Side-chain swaps in a nanobody designed against an ABM domain protein

The target was an ABM domain-containing protein from Pseudomonadota: MSDQVAFIVYLPAKPERFAETRERLLDVVHQMSAEPDFVNTWVHQLQDEPNTLVLYETWNCSKEDFIARHLSKPYRQQYEKLLPQLLASERRIEFLDVIESYPVRREV

The starting nanobody, numbered sequentially, was: QLQLVESGGGLVQAGGSLRLSCTASGSTGDMGWFRQGPGKEREFVAYISRDGTSTYYADSVKGRFTISRDNAKNTLYLQMNSLKSEDTAVYYCAAYDAERLRIYVWGKGTRVTVSS

Predicted structure:
Amino acid sequence: MSDQVAFIVYLPAKPERFAETRERLLDVVHQMSAEPDFVNTWVHQLQDEPNTLVLYETWNCSKEDFIARHLSKPYRQQYEKLLPQLLASERRIEFLDVIESYPVRREV
Amino acid sequence: QLQLVESGGGLVQAGGSLRLSCTASGSTGDMGWFRQGPGKEREFVAYISRDGTSTYYADSVKGRFTISRDNAKNTLYLQMNSLKSEDTAVYYCAAYDAERLRIYVWGKGTRVTVSS
């Protein structure tokens, strides 16, 4: 049982680039899901802003460890390079401390 | 705009040591070292937080490499000991934007060749 980091990512895509943004995002998430530290990611579309994608991600590592090891993964590089062109405004991120999860996680 | 310049690369025999430096043109937050070997994708090597209190290493280099920084000189270091042929790569320093979860500047790289 180690540290966890959770965060919410808001991706306000340009209307004309929404489909490409979603496609590229899901490709990255698919590859992330194979990482040992990966817990889950929920990918959403905001109802009131339908060009905004929202992710809720949880990882079994500290925030600093995530930053150190996961941001530079090869499968993220093209995505990160293209994002400024795909989004209408900057990506927003809200870091969260996990208090509890339901259903209750099992002991190791 | 921030620039990162690596130095200290070269040819070294297996078992030897090298110290890489990375000088930033201004203050930086968290920083890291990465490398790209022949025919391979760029991979994480080591990370250090802005204040130097947290470090992380790839498993392949733990116990052999030490990352450090001198914020007064805007310089990041990588001490590489007990070098192996598989450490042959171009080494890059990088600056992180921790709040936006991205790497926003990469250096140009310095080549390290470890001969047997």

All structures and binding outcomes were computational estimates, and none was measured.

The first mutant carried Tyr56→Asn/Tyr96→Val. Binder Tyr56 had touched target Ser62, Glu64, Asp65 and Ala68, and binder Tyr96 target Ile67, Ala68 and Leu71. The mutant was predicted to match the template, meaning the best design so far. Asn56 hydrogen-bonded to target Asp65, while Val96 kept target Ile67, now also touched by binder Tyr47. Neither tyrosine appeared essential.

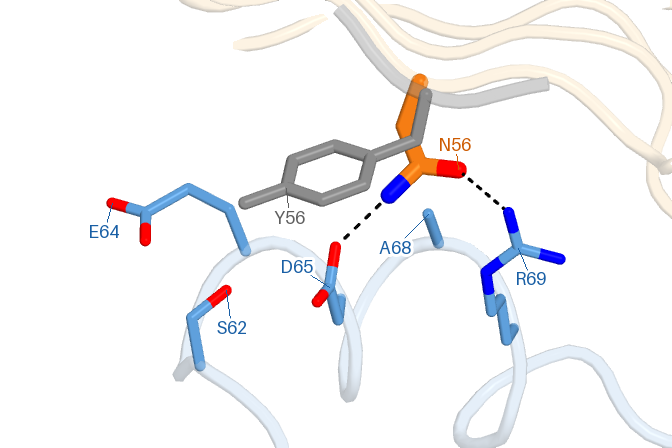
Tyr56→Asn near target Ser62, Glu64 and Asp65, with the old side chain gray, the new one orange and target residues blue. Throughout, dashed lines are the polar contacts of just the one model drawn; a bond that most other predictions lack is treated as absent in the text.

Ile103→Val altered a binder residue that rested on target Ser72. The swap sharply lowered predicted affinity, and no reliable bound structure emerged. That contact did not explain so large an effect from removing one carbon.

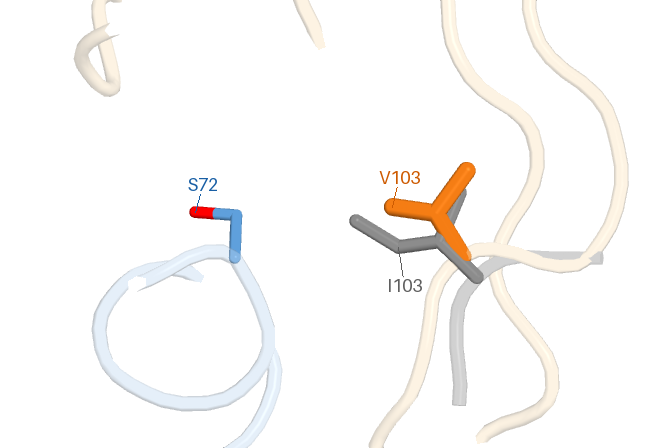
Ile103→Val laid onto the template's pose, with target Ser72.

In Leu101→Thr/Arg102→His, the leucine had nestled among target Phe7, Phe66, Ile67, Leu71, Ile93 and Phe95, while the arginine only grazed the target. Following these swaps, predicted binding was greatly reduced, and the complex became uncertain. A small, polar threonine probably suited this hydrophobic patch poorly, although the swaps were not separated.

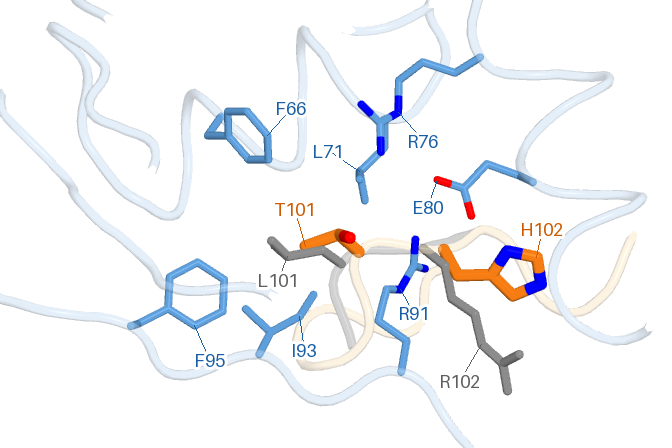
Leu101→Thr/Arg102→His with target Phe66, Leu71, Glu80, Arg91, Ile93 and Phe95.

Tyr47→Glu/Tyr96→Phe replaced one tyrosine lying against target Glu64 and Ala68 and another that hydrogen-bonded to the Ala68 backbone. Modelled binding moved neither up nor down appreciably. Glu47 only brushed target Ile67, while Phe96 stayed against it. Gains elsewhere, including binder Ile103 on target Leu71 and binder Trp106 on target Ser72, may have offset the losses.

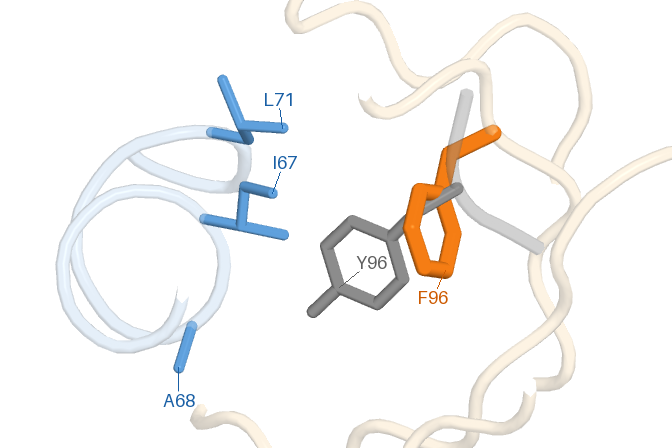
Tyr96→Phe with target Ile67, Ala68 and Leu71.

Tyr56→Asn was next made alone, removing the ring that lay over target Glu64, Asp65 and Ala68. This mutant was expected to bind about as well as the template. Asn56 hydrogen-bonded to target Asp65 and Arg69, and the binder's Tyr57 backbone also bonded to that arginine, plausibly compensating for the ring.

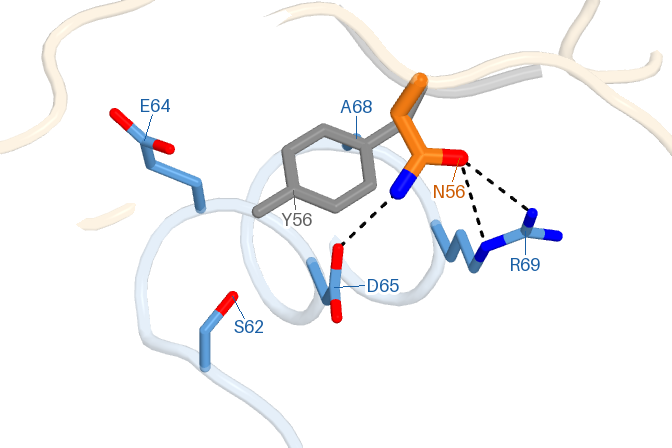
Tyr56→Asn with target Asp65, Ala68 and Arg69.

Arg100→Asp reversed the charge of a binder residue that formed a salt bridge with target Glu90 and a backbone hydrogen bond to target Arg91. The swap raised predicted affinity, and this mutant replaced the starting design as the template. Asp100 kept the backbone bond and formed a salt bridge with Arg91 instead. Either that pairing or the removal of positive charge beside the target arginine could have helped.

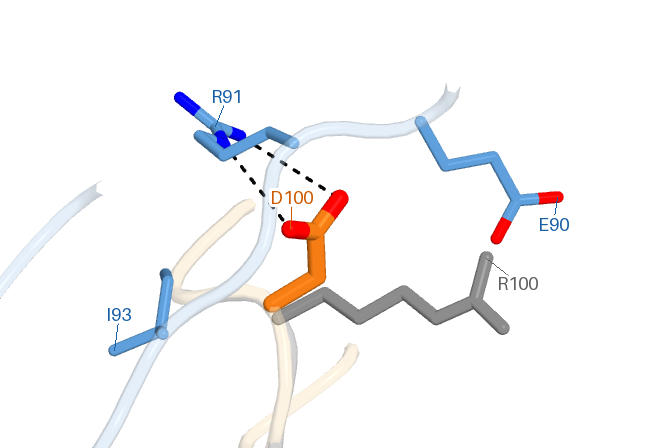
Arg100→Asp with target Glu90, Arg91 and Ile93.

In Thr55→Ile/Ala98→Ser, the threonine had made no lasting contact, and the alanine had skimmed target Lys63, Ile67 and Phe95. Computed binding was essentially unaltered, and the template was kept. The new residues were similarly peripheral, which probably explained the tolerance.

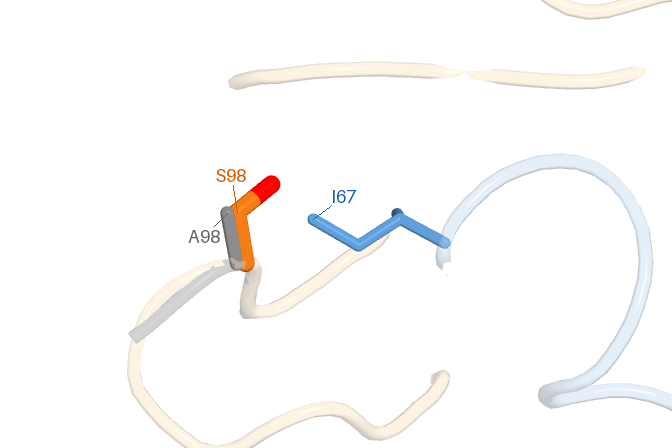
Ala98→Ser with target Ile67.

Asp30→Ile/Leu101→Trp changed an aspartate that grazed target Ile67 and the leucine in the target's hydrophobic patch. Modelled binding moved steeply downward, with no dependable placement of the binder. Tryptophan may have been too bulky for the patch, though a contribution from Ile30 could not be excluded.

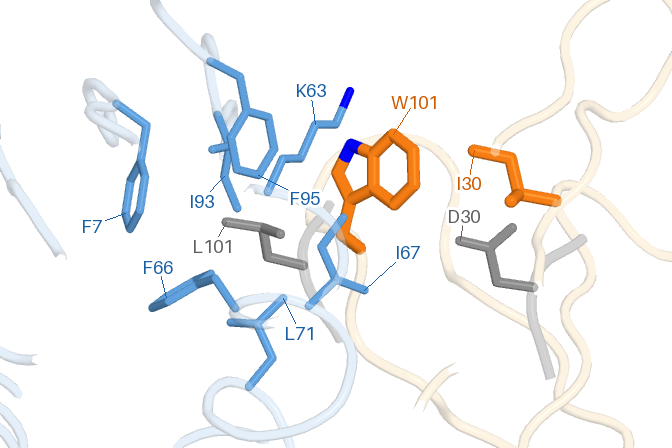
Asp30→Ile/Leu101→Trp with target Phe7, Phe66, Ile67, Ile93 and Phe95.

Leu101→Asp changed only the leucine, which touched target Phe7, Phe66, Ile67, Ile93 and Phe95. The template was predicted to remain the better binder by far, and the mutant yielded no credible complex. Burying a carboxylate among nonpolar side chains probably cost it its water without supplying a partner.

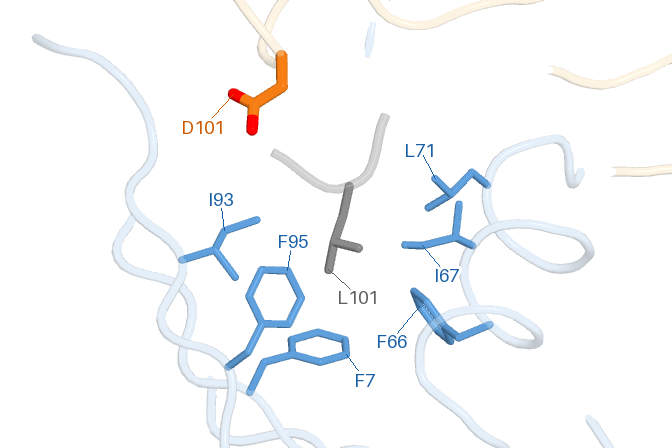
Leu101→Asp laid onto the template's pose, with target Phe7, Phe66, Ile67, Ile93 and Phe95.

Asp100→Gln replaced the binder's salt-bridge partner for target Arg91. The swap left predicted affinity about the same, and Asp100 was retained. Gln100 lay against target Glu90, kept the backbone bond to Arg91 and added a hydrogen bond to that residue's main chain. The salt bridge thus seemed replaceable, suggesting that the earlier gain owed much to removing binder Arg100.

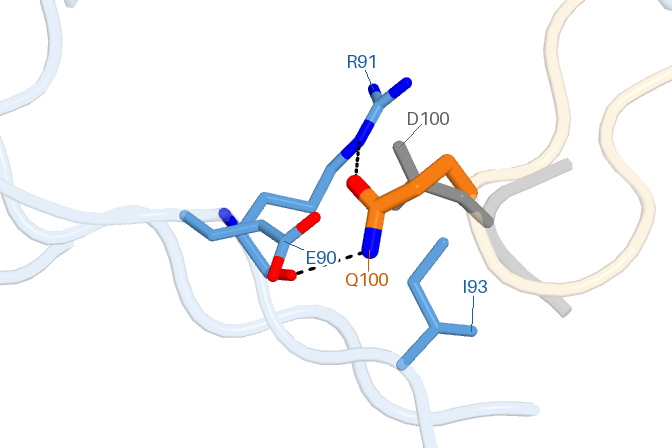
Asp100→Gln with target Glu90, Arg91 and Ile93.

Leu101→Tyr put a phenol ring where leucine met the target's hydrophobic patch. Following the swap, predicted binding was reduced. Tyr101 touched target Lys63, Ile67, Ile93 and Phe95 but not Phe7 or Phe66. Binder Asp100 lost its salt bridge and, with binder Asp97, sat near the like-charged target Glu90. The larger ring apparently fitted poorly and shifted the loop.

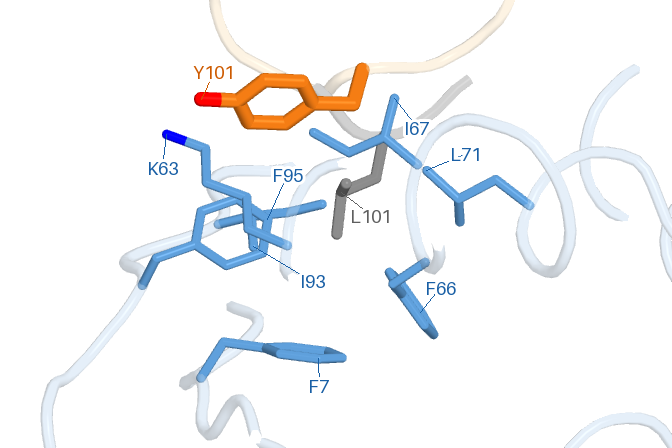
Leu101→Tyr with target Phe7, Lys63, Phe66, Ile67, Ile93 and Phe95.

In Ser54→Lys/Tyr56→Arg, the serine had no stable partner, while the tyrosine in this template touched target Asp65, Ala68 and Arg69. Modelled binding moved upward, and both swaps joined the template. Lys54 formed a salt bridge with target Glu64, Arg56 formed one with target Asp65, and the binder's Tyr57 backbone bonded to target Arg69. Complementing these adjacent acids on the target helix likely outweighed bringing binder Lys62 near Arg69, although neither swap was tested alone.

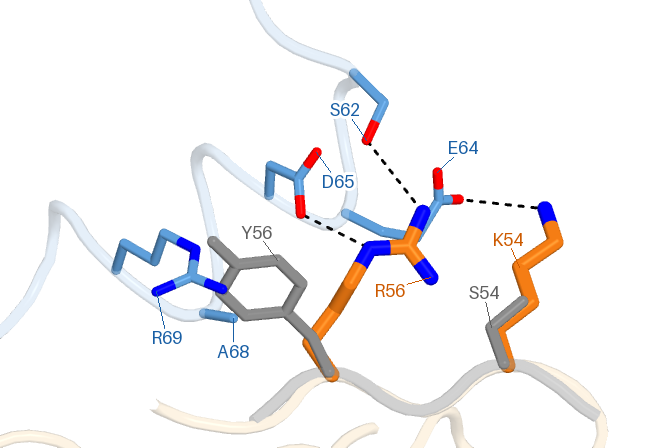
Ser54→Lys/Tyr56→Arg with target Glu64, Asp65, Ala68 and Arg69.

Tyr96→Phe/Tyr104→Leu followed. Binder Tyr96 had touched target Ile67, Ala68 and Leu71, whereas binder Tyr104 had no consistent contact. The mutant was predicted to outperform the template and succeeded it. Phe96 kept Ile67 and Leu71 but lost the hydrogen bond to the Ala68 backbone, Leu104 stayed off the interface, and binder Lys62 no longer approached target Arg69. Relief of that repulsion may have helped, but neither swap could be credited individually.

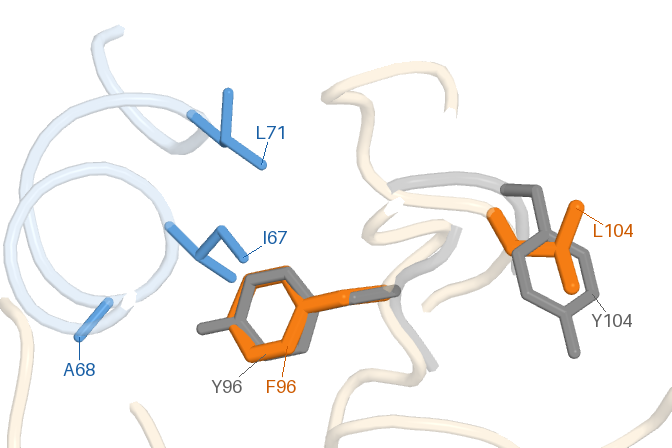
Tyr96→Phe/Tyr104→Leu with target Ile67, Ala68 and Leu71.

Ala98→Ile enlarged a binder residue that lightly touched target Lys63, Ile67 and Phe95. The swap lowered predicted affinity. Ile98 pressed against Ile67 and binder Trp106 gained a hydrogen bond to target Gln77, so the contacts did not explain the decline. Since serine had been tolerated, the loop may have needed a small residue here.

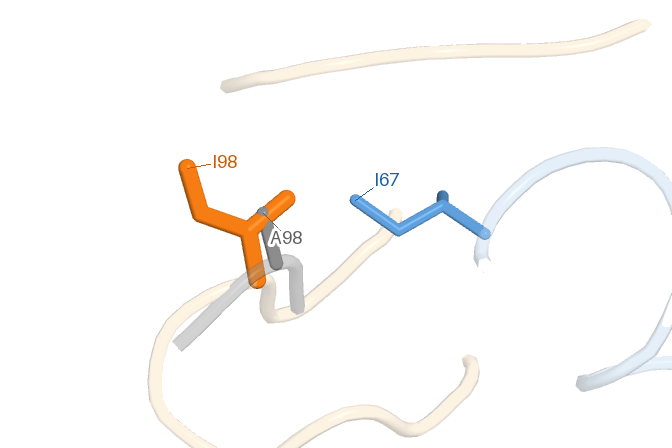
Ala98→Ile with target Ile67.

Lys54→His/Arg56→His replaced the binder residues paired with target Glu64 and Asp65. Following these swaps, computed binding was greatly reduced. His54 made no persistent contact, His56 held only a hydrogen bond to Asp65, and binder Phe44 and Tyr57 lost target Arg69. Histidine is mostly uncharged at neutral pH, so the missing salt bridges were a likely cause.

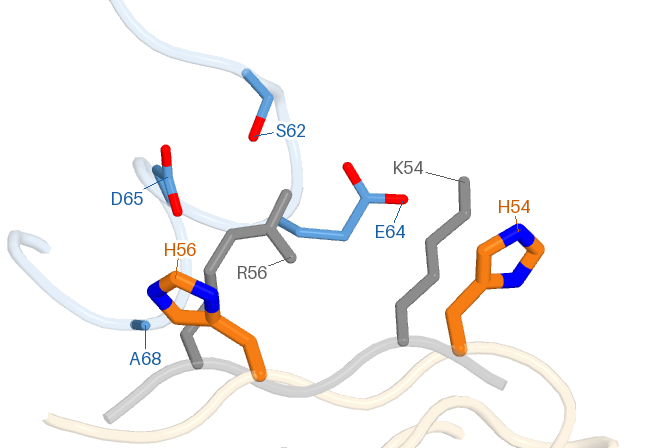
Lys54→His/Arg56→His with target Ser62, Glu64 and Asp65.

Phe96→Glu placed an acid where the binder's ring had covered target Ile67 and Leu71. Modelled binding moved far downward, and no trustworthy bound arrangement was found. Tyrosine, phenylalanine and valine had all been accommodated here, which pointed to charge against a nonpolar surface as the problem.

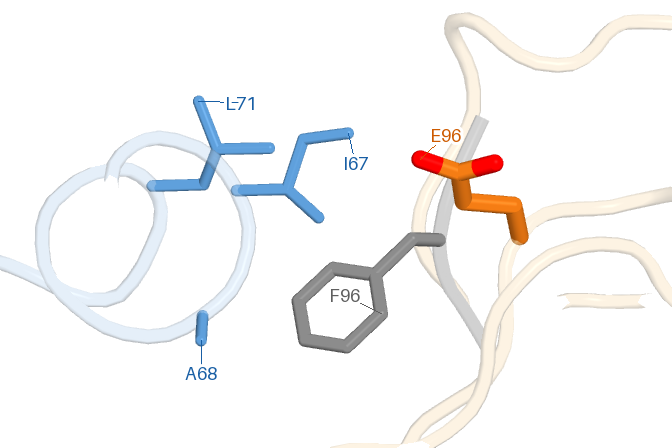
Phe96→Glu laid onto the template's pose, with target Ile67, Ala68 and Leu71.

The best design carried Ser54→Lys/Tyr56→Arg/Tyr96→Phe/Arg100→Asp/Tyr104→Leu. It had a confidently modelled interface and was predicted to bind far better than the starting nanobody: QLQLVESGGGLVQAGGSLRLSCTASGSTGDMGWFRQGPGKEREFVAYISRDGTKTRYADSVKGRFTISRDNAKNTLYLQMNSLKSEDTAVYYCAAFDAEDLRILVWGKGTRVTVSS

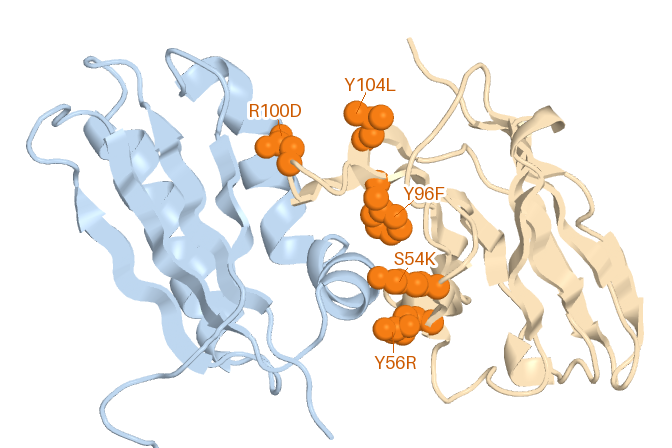
The final complex, with the target pale blue, the binder pale orange and side chains that differ from the start as orange spheres.

Overall, the predictions favored a closely fitted hydrophobic center flanked by complementary polar groups. In the binder, this meant leucine at 101 for the patch around target Phe7, Phe66, Ile93 and Phe95, a nonpolar residue such as phenylalanine at 96 for target Ile67 and Leu71, and isoleucine at 103 for target Leu71 and Ser72. On the flanks, they favored positive side chains at binder positions 54 and 56, facing target Glu64 and Asp65, and aspartate or glutamine at 100, beside target Arg91. They disfavored binders with an acid at 96 or 101, a polar or bulky aromatic residue at 101, arginine at 100, isoleucine at 98, valine at 103, or histidines at both 54 and 56.